User: The target is a DUF11 domain-containing protein from Alphaproteobacteria, possibly just one of its domains.

Target sequence: MRNLLLFGSLACLAAGGVAANSGVAIEKSVYVERADVRAGKPVRALEPAEEVRKGDTVVLMLEWNAPGRERSFTVSSRVPRDLAFQRSGGKAPQVSIDGGRNWGDLAELRIGARRASPEDVTHLRWQVSNAEAALGRGVLTYSAIVR

Starting binder: DILIVDIYENENNVIFKFKVGKEPADYLPLPKSDIEKYSFEELVEVLASFISKSFGEKHAEKFKERALQ

Modelled complex:
């Protein structure tokens, strides 16, 4: 199995794949859950994702920074093909299962007669409201399973 | 189901993990620089707001009750 190094996500900020309006900077980080023991108890620790394996849970973190901005904007992100989307908590994203052509709530999207599953998600986008943007910075997250 | 909260760190962030029952966990990373500026009560409110959006107001209120006792 080839090692998947997501470390270059910072280098991808200028390359596209994460889109934001003018004046918003986005920093992407990826972490992997690893089994660990803390005070004699089994726990799951987060580590920077330098190597991942099939079945690992990864957490993708999008930090946006928009100092002085008071207008709403959208943050969008493509789910890498090697990852199966699992969940995004807190601020709910719209999702796409068709490469960004159609967007909606995951629970309402369909593939023919069946409902879409999280693993069908190809893209995510979050609307950052005027009030949220006025804070000047924020963080959006989602988890995924390595295929 | 009971809300479980775990805390992790990386270089620049404290990462709060929230889990309810068998649902997948949700994660809230907060920059360490921001946390240093929060009062405890402000931090609790930030975490509760996230829990409410992720798992509902009932879990958020229980979290605040426990944290502020």
């Amino acid at each position: 199995m080839r090692n998947l190094l997501l470390f270059g996500s910072l280098a991808c900020l200028a390359a596209g794949g994460v889109a934001a309006n003018s004046g918003v900077a986005i920093e992407k980080s990826v972490y992997v859950e690893r089994a660990d023991v803390r005070a004699g108890k089994p726990v799951r620790a987060l580590e920077p994702a330098e190597e991942v394996r099939k079945g690992d849970t990864v957490v993708l973190m999008l930090e946006w920074n928009a100092p002085g901005r008071e207008r709403s904007f959208t943050v969008s992100s493509r789910v890498p093909r090697d990852l199966a989307f699992q969940r995004s908590g807190g601020k709910a994203p719209q999702v796409s299962i068709d490469g960004g052509r159609n967007w909606g709530d995951l629970a309402e999207l369909r593939i023919g007669a069946r409902r879409a599953s999280p693993e069908d998600v190809t893209h995510l986008r979050w609307q950052v409201s005027n009030a949220e943007a006025a804070l000047g910075r924020g963080v959006l997250t989602y988890s995924a399973i390595v295929r | 189901d009971i809300l479980i909260v775990d805390i992790y760190e990386n270089e620049n962030n404290v990462i709060f993990k929230f889990k309810v029952g068998k649902e997948p966990a949700d994660y809230l990373p907060l920059p360490k620089s921001d946390i240093e500026k929060y009062s405890f009560e402000e931090l609790v409110e930030v975490l509760a707001s996230f829990i409410s959006k992720s798992f509902g107001e009932k879990h958020a209120e229980k979290f605040k009750e426990r944290a502020l006792q």

Reply: Every structure and outcome here is a model's prediction, with no experimental test behind it.

User: What does L28->P do? This leucine, in the binder's third strand, has no stable contact with the target.

Reply: The design is predicted to bind worse, with no reliable placement on the target. Proline lacks a backbone NH and may distort the strand, whose neighbouring Y27 hydrogen-bonds through its backbone to target T141.

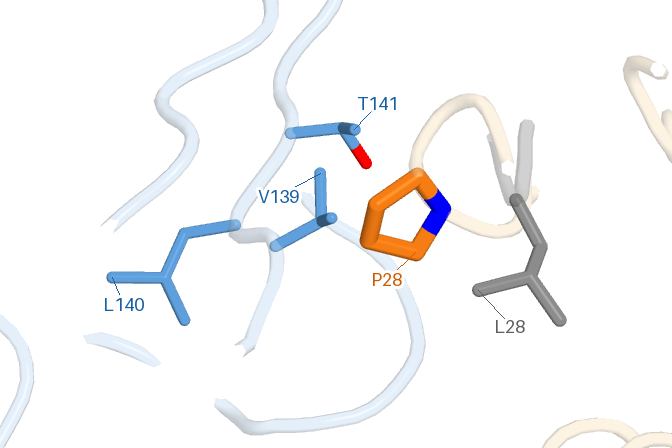
L28->P overlaid on the baseline pose by target V139, L140 and T141, with the old side chain gray, the new orange and target residues blue. Each close-up shows one of several predicted models, with close polar atoms joined by dashes; some don't hold up in repeat predictions, and the text doesn't count them.

User: And A25->P, at a loop alanine that grazes target R87 and S143?

Reply: The modelled interaction is essentially unchanged. Proline brushes the same residues and target Q86, so this loop seems to accommodate its rigidity.

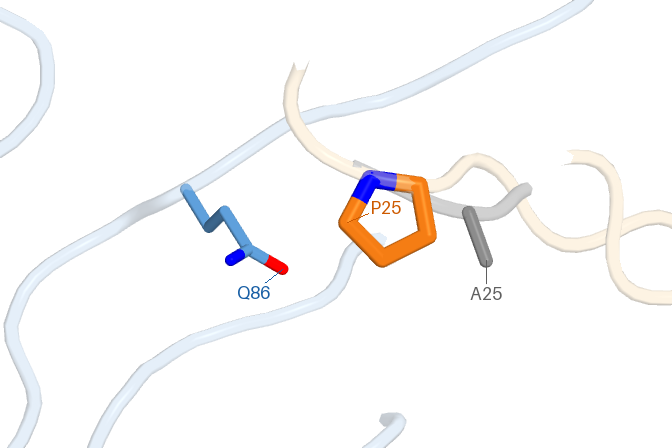
A25->P beside target Q86.

User: D34->Q alters a first-helix aspartate that forms a salt bridge with target R137. What follows?

Reply: It performs about the same in silico. The bridge disappears, as does the packing of binder N10 against target Y31, suggesting that this charge pair contributes little.

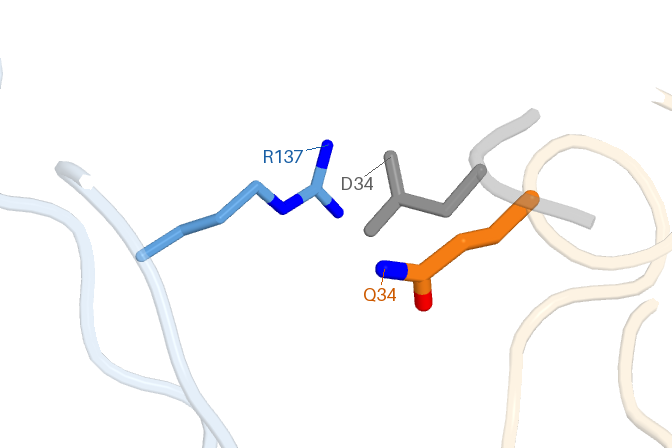
D34->Q with target R137.

User: What about I7->L in the first strand, where isoleucine only skims target R38?

Reply: The prediction hardly moves. Leucine makes no lasting contact, and similar hydrophobic residues appear interchangeable here.

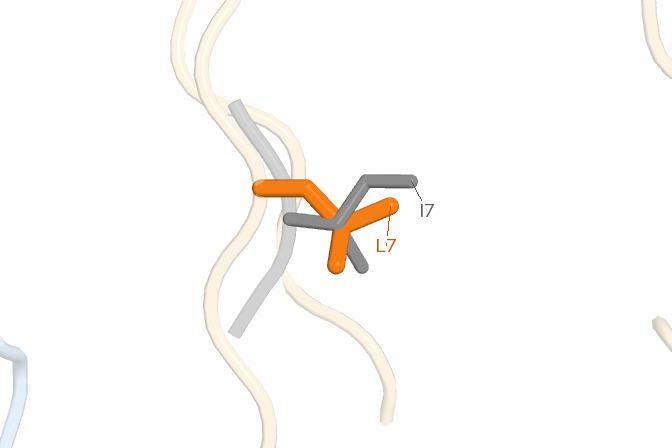
I7->L, with no target residue near enough to draw.

User: E9->D shortens a first-strand glutamate with no regular target partner. Does that matter?

Reply: The modelled interface holds level. Aspartate keeps the charge and likewise finds no partner.

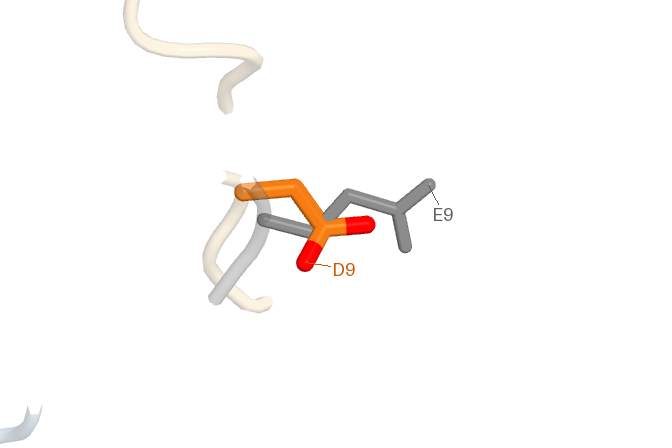
E9->D, with no target residue within drawing range.

User: How does E23->M fare? This loop glutamate forms a salt bridge with target R87.

Reply: It underperforms in silico and has no dependable pose. Methionine cannot offset the arginine's charge, which may explain the loss.

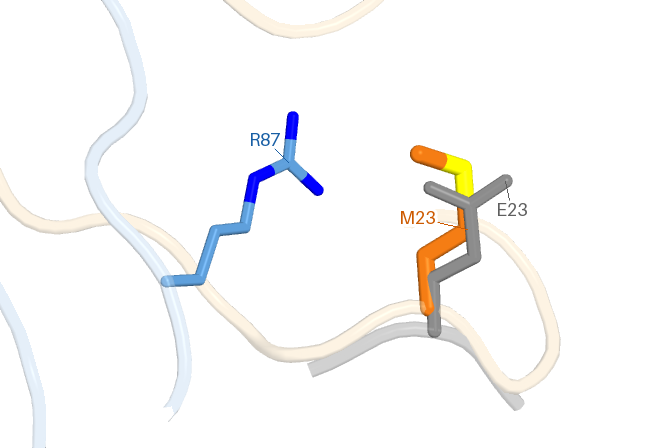
E23->M with target R87.

User: Next is Y8->F + N12->R. First-strand Y8 lies against target R44, A45 and L46 and hydrogen-bonds to the R44 backbone, while loop residue N12 has no consistent contact.

Reply: The modelled interaction gets stronger, and this becomes the baseline. F8 keeps the packing without the hydrogen bond, R12 forms salt bridges with target E27 and E63, and binder K17 now packs against target E33. Matching that acidic patch is a plausible reason, though neither substitution is seen alone.

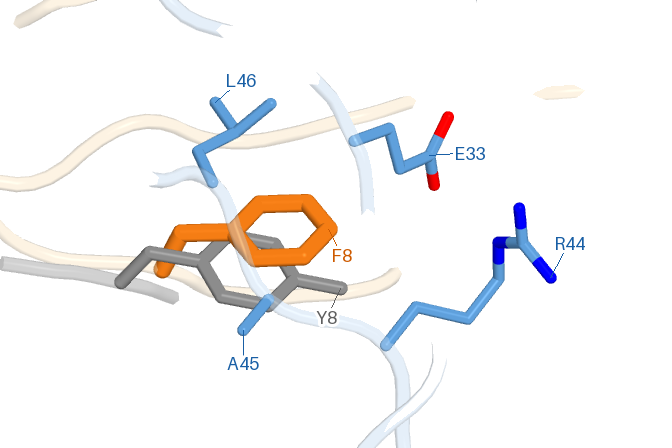
Y8->F among target E33, R44, A45 and L46.

User: What happens with F8->L + Y27->W? F8 covers target R44, A45 and L46, and Y27 hydrogen-bonds to target E33 while resting on V59 and S143.

Reply: The modelled interface deteriorates sharply, leaving no trustworthy pose. Tryptophan is bulkier and lacks tyrosine's hydroxyl, so it may fit badly, but the leucine could also contribute.

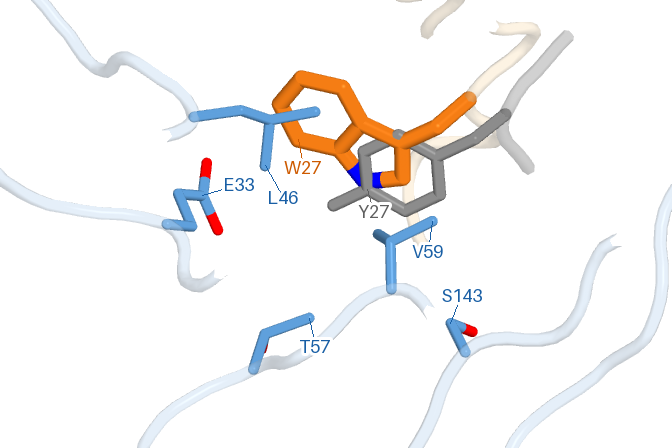
Y27->W among target E33, L46, T57, V59 and S143.

User: And F50->R + F55->M in the second helix? F50 sits over target G89 and G90, and F55 against target R87.

Reply: This design is predicted to bind much worse and cannot be placed with confidence. Glycines expose a flat backbone surface that suits a ring, and a new positive charge near R87 may be unwelcome. The two effects cannot be separated.

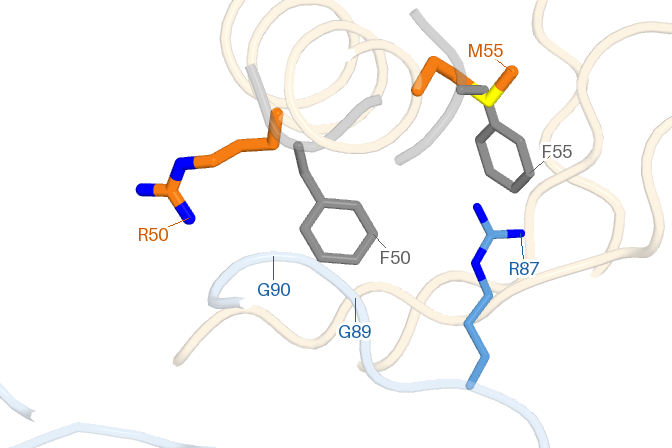
F50->R + F55->M overlaid on the baseline pose by target R87, G89 and G90.

User: N10->V replaces a first-strand asparagine that touches and hydrogen-bonds to target Y31. What is the result?

Reply: It outperforms the baseline by a wide margin in silico and takes its place. V10 packs against both Y31 and L46 of the target. Binder D6 now meets target R44, though close to the like-charged E33, and binder P29 leaves target M61. Valine favors strands and probably suits this hydrophobic patch better than an amide.

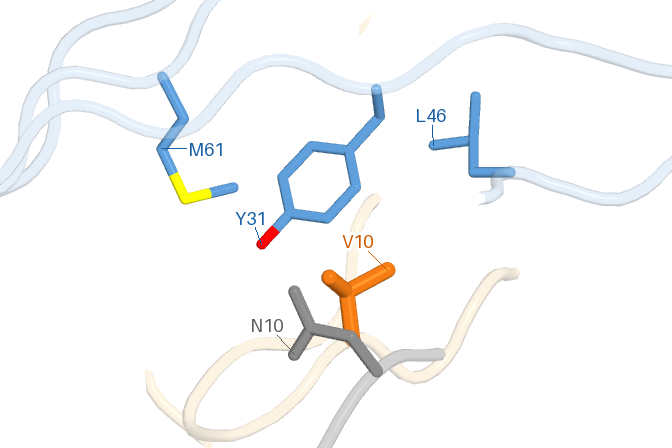
N10->V with target Y31, L46 and M61.

User: What about F55->A, removing the ring that leans on target R87?

Reply: Predicted binding stays about the same. Alanine loses the contact, binder P24 packs against R87, and binder D26 loses its hydrogen bond to target G89. The ring seems dispensable, which points toward position 50 in the earlier paired substitution.

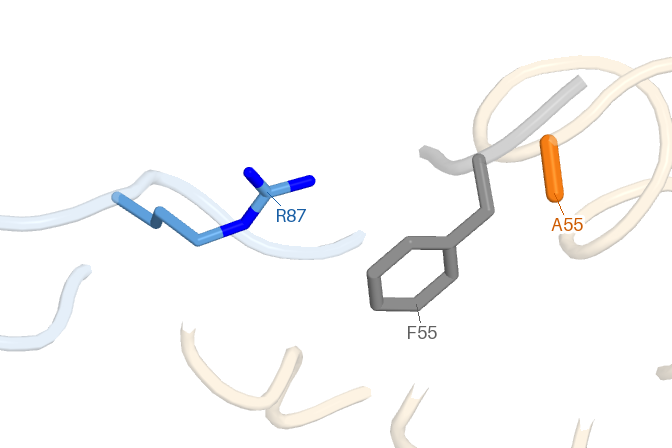
F55->A with target R87.

User: Consider V10->I + P24->H. V10 contacts target Y31 and L46, while loop residue P24 touches target Q86 and makes a backbone hydrogen bond to R87.

Reply: There is no clear change in silico. I10 keeps valine's partners, and H24 hydrogen-bonds to Q86 and rests against it and R87. Binder E23 loses its bridge to R87, so either gains offset losses or that bridge is not always needed.

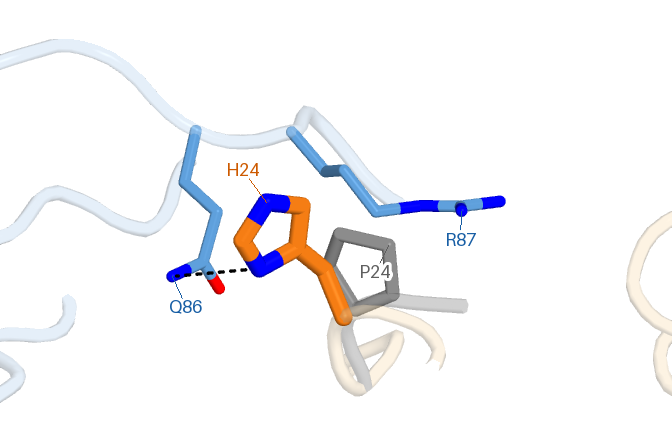
P24->H with target Q86 and R87.

User: What does K17->N do? This second-strand lysine packs against target E33 and forms a salt bridge with it, near the positive R44.

Reply: The modelled interaction gets much weaker, and no convincing pose emerges. Short, neutral asparagine probably cannot replace lysine's reach and charge at E33.

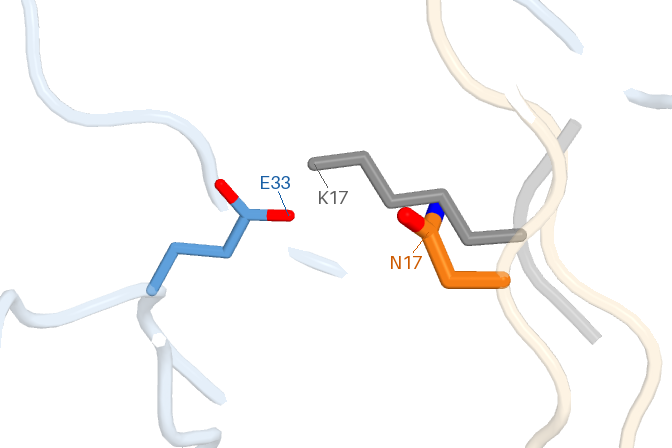
K17->N with target E33.

User: And E11->F + S33->E? Loop residue E11 lies near the similarly charged target E27, and first-helix S33 hydrogen-bonds to target R137.

Reply: The design underperforms badly in silico, with its placement uncertain. The contacts do not explain this, since on charge alone both substitutions look reasonable.

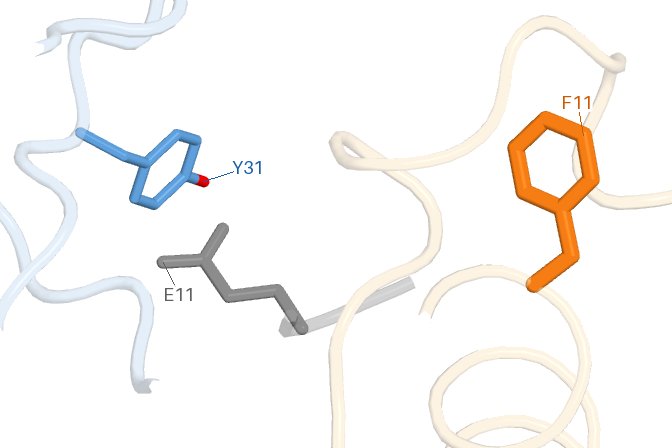
E11->F overlaid on the baseline pose by target Y31.

User: How about F8->V + F55->Y, where the rings contact target R44, A45 and L46, and target R87, respectively?

Reply: The modelled interface is about as good as before. V8 retains only L46 and Y55 just grazes R87, while binder V10 gains target E47 and P48, perhaps compensating. Position 8 can apparently do without a ring, casting more suspicion on the earlier tryptophan at 27.

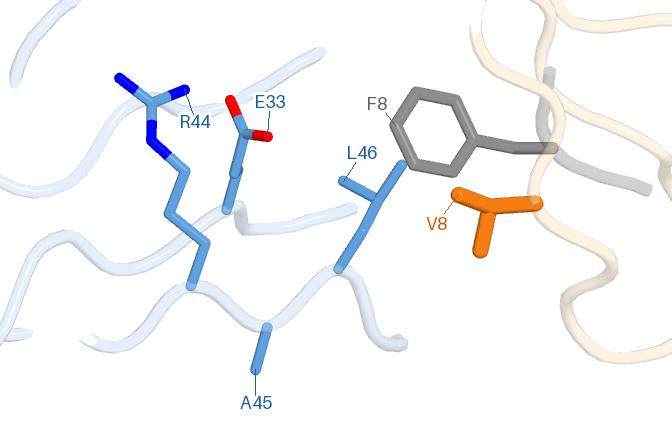
F8->V among target E33, R44, A45 and L46.

User: What does L28->P do on the present baseline, where the leucine rests against target G89?

Reply: Predicted binding is far worse, with no reliable pose. Since proline also hurts when L28 has no stable contact, a disturbed backbone is the likelier cause.

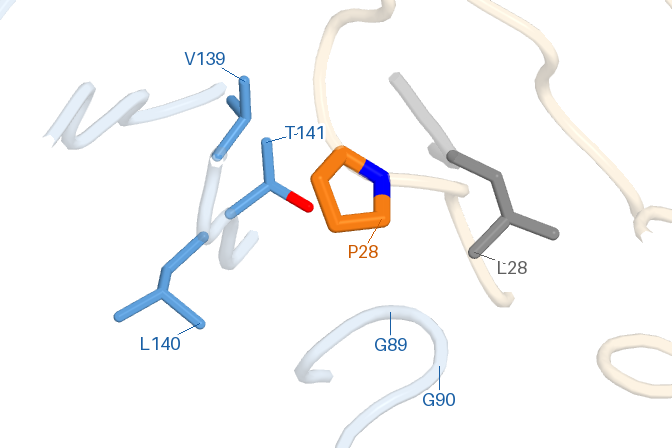
L28->P overlaid on the baseline pose by target G89, G90, V139, L140 and T141.

User: And Y27->N? The tyrosine contacts target E33, T57, V59 and S143, with hydrogen bonds to E33 and, through its backbone, T141.

Reply: The modelled interface deteriorates greatly. The binder adopts a different pose, with N27 hydrogen-bonding to target Y31. Both larger and smaller replacements appear in much weaker models, suggesting a site matched to tyrosine's shape and hydroxyl.

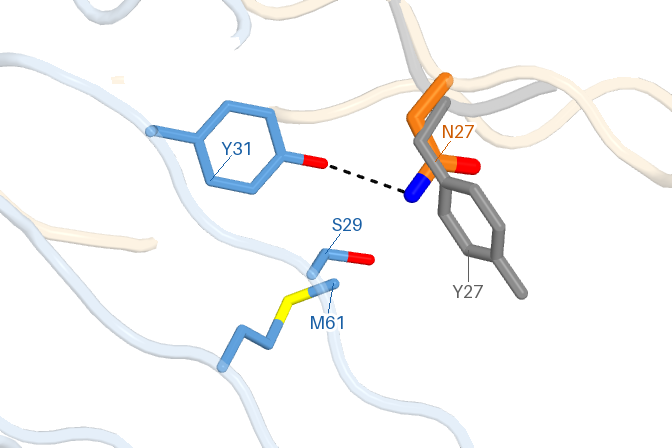
Y27->N with the previous binder overlaid on the new pose, by target S29, Y31 and M61.

User: What comes of D26->M? This third-strand aspartate touches target R87, forms a salt bridge with it and hydrogen-bonds to the G89 backbone.

Reply: The modelled interaction gets much stronger, making this the baseline. M26 lies against target G89, while binder P24 gains packing with target R87 and binder P31 with target V139. Covering the glycine with a nonpolar chain may be worth more than the polar bonds, especially as binder E23 still pairs with R87.

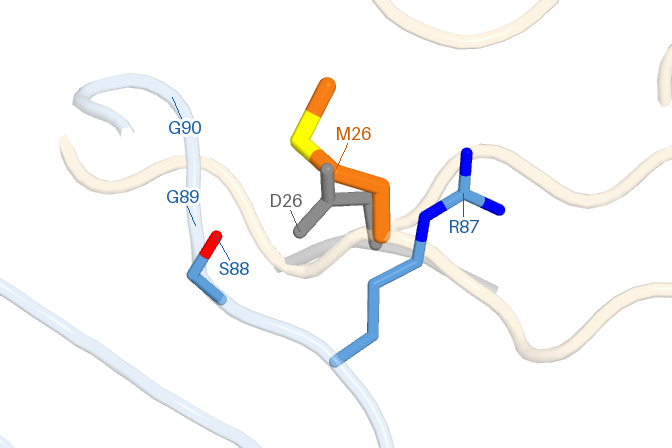
D26->M with target R87, S88, G89 and G90.

User: Which design is best overall?

Reply: The one carrying Y8->F + N10->V + N12->R + D26->M, which has a confidently modelled interface and is predicted to bind far better than the start.

Final binder: DILIVDIFEVERNVIFKFKVGKEPAMYLPLPKSDIEKYSFEELVEVLASFISKSFGEKHAEKFKERALQ

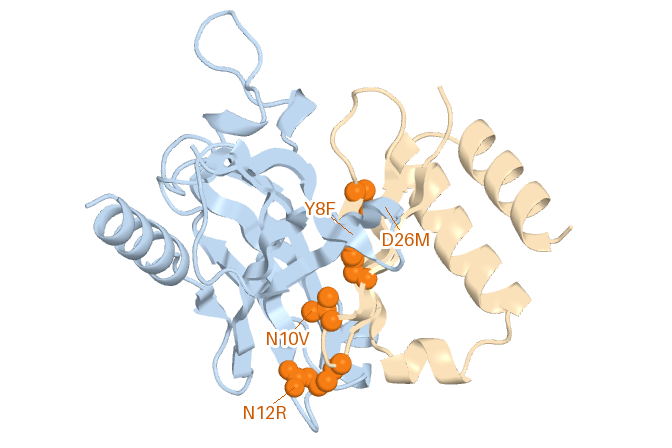
The final complex, with the target pale blue, the binder pale orange and the substituted side chains as orange spheres.

User: What does this target want from a binder?

Reply: The predictions favor nonpolar cover on two patches: valine or isoleucine at binder position 10 for target Y31 and L46, flanked by a hydrophobic residue at 8, and methionine at 26 with probably phenylalanine at 50 for target G89 and G90. Binder Y27 and K17 appear to anchor the interface at target E33. Complementary charges also seem useful, with binder E23 facing target R87 and, less certainly, binder R12 facing target E27 and E63.

Binder positions 7, 9, 25, 34 and 55 tolerate some change. The models argue against proline at 28, replacing Y27, neutralizing K17 or E23, and the combinations F50->R + F55->M and E11->F + S33->E.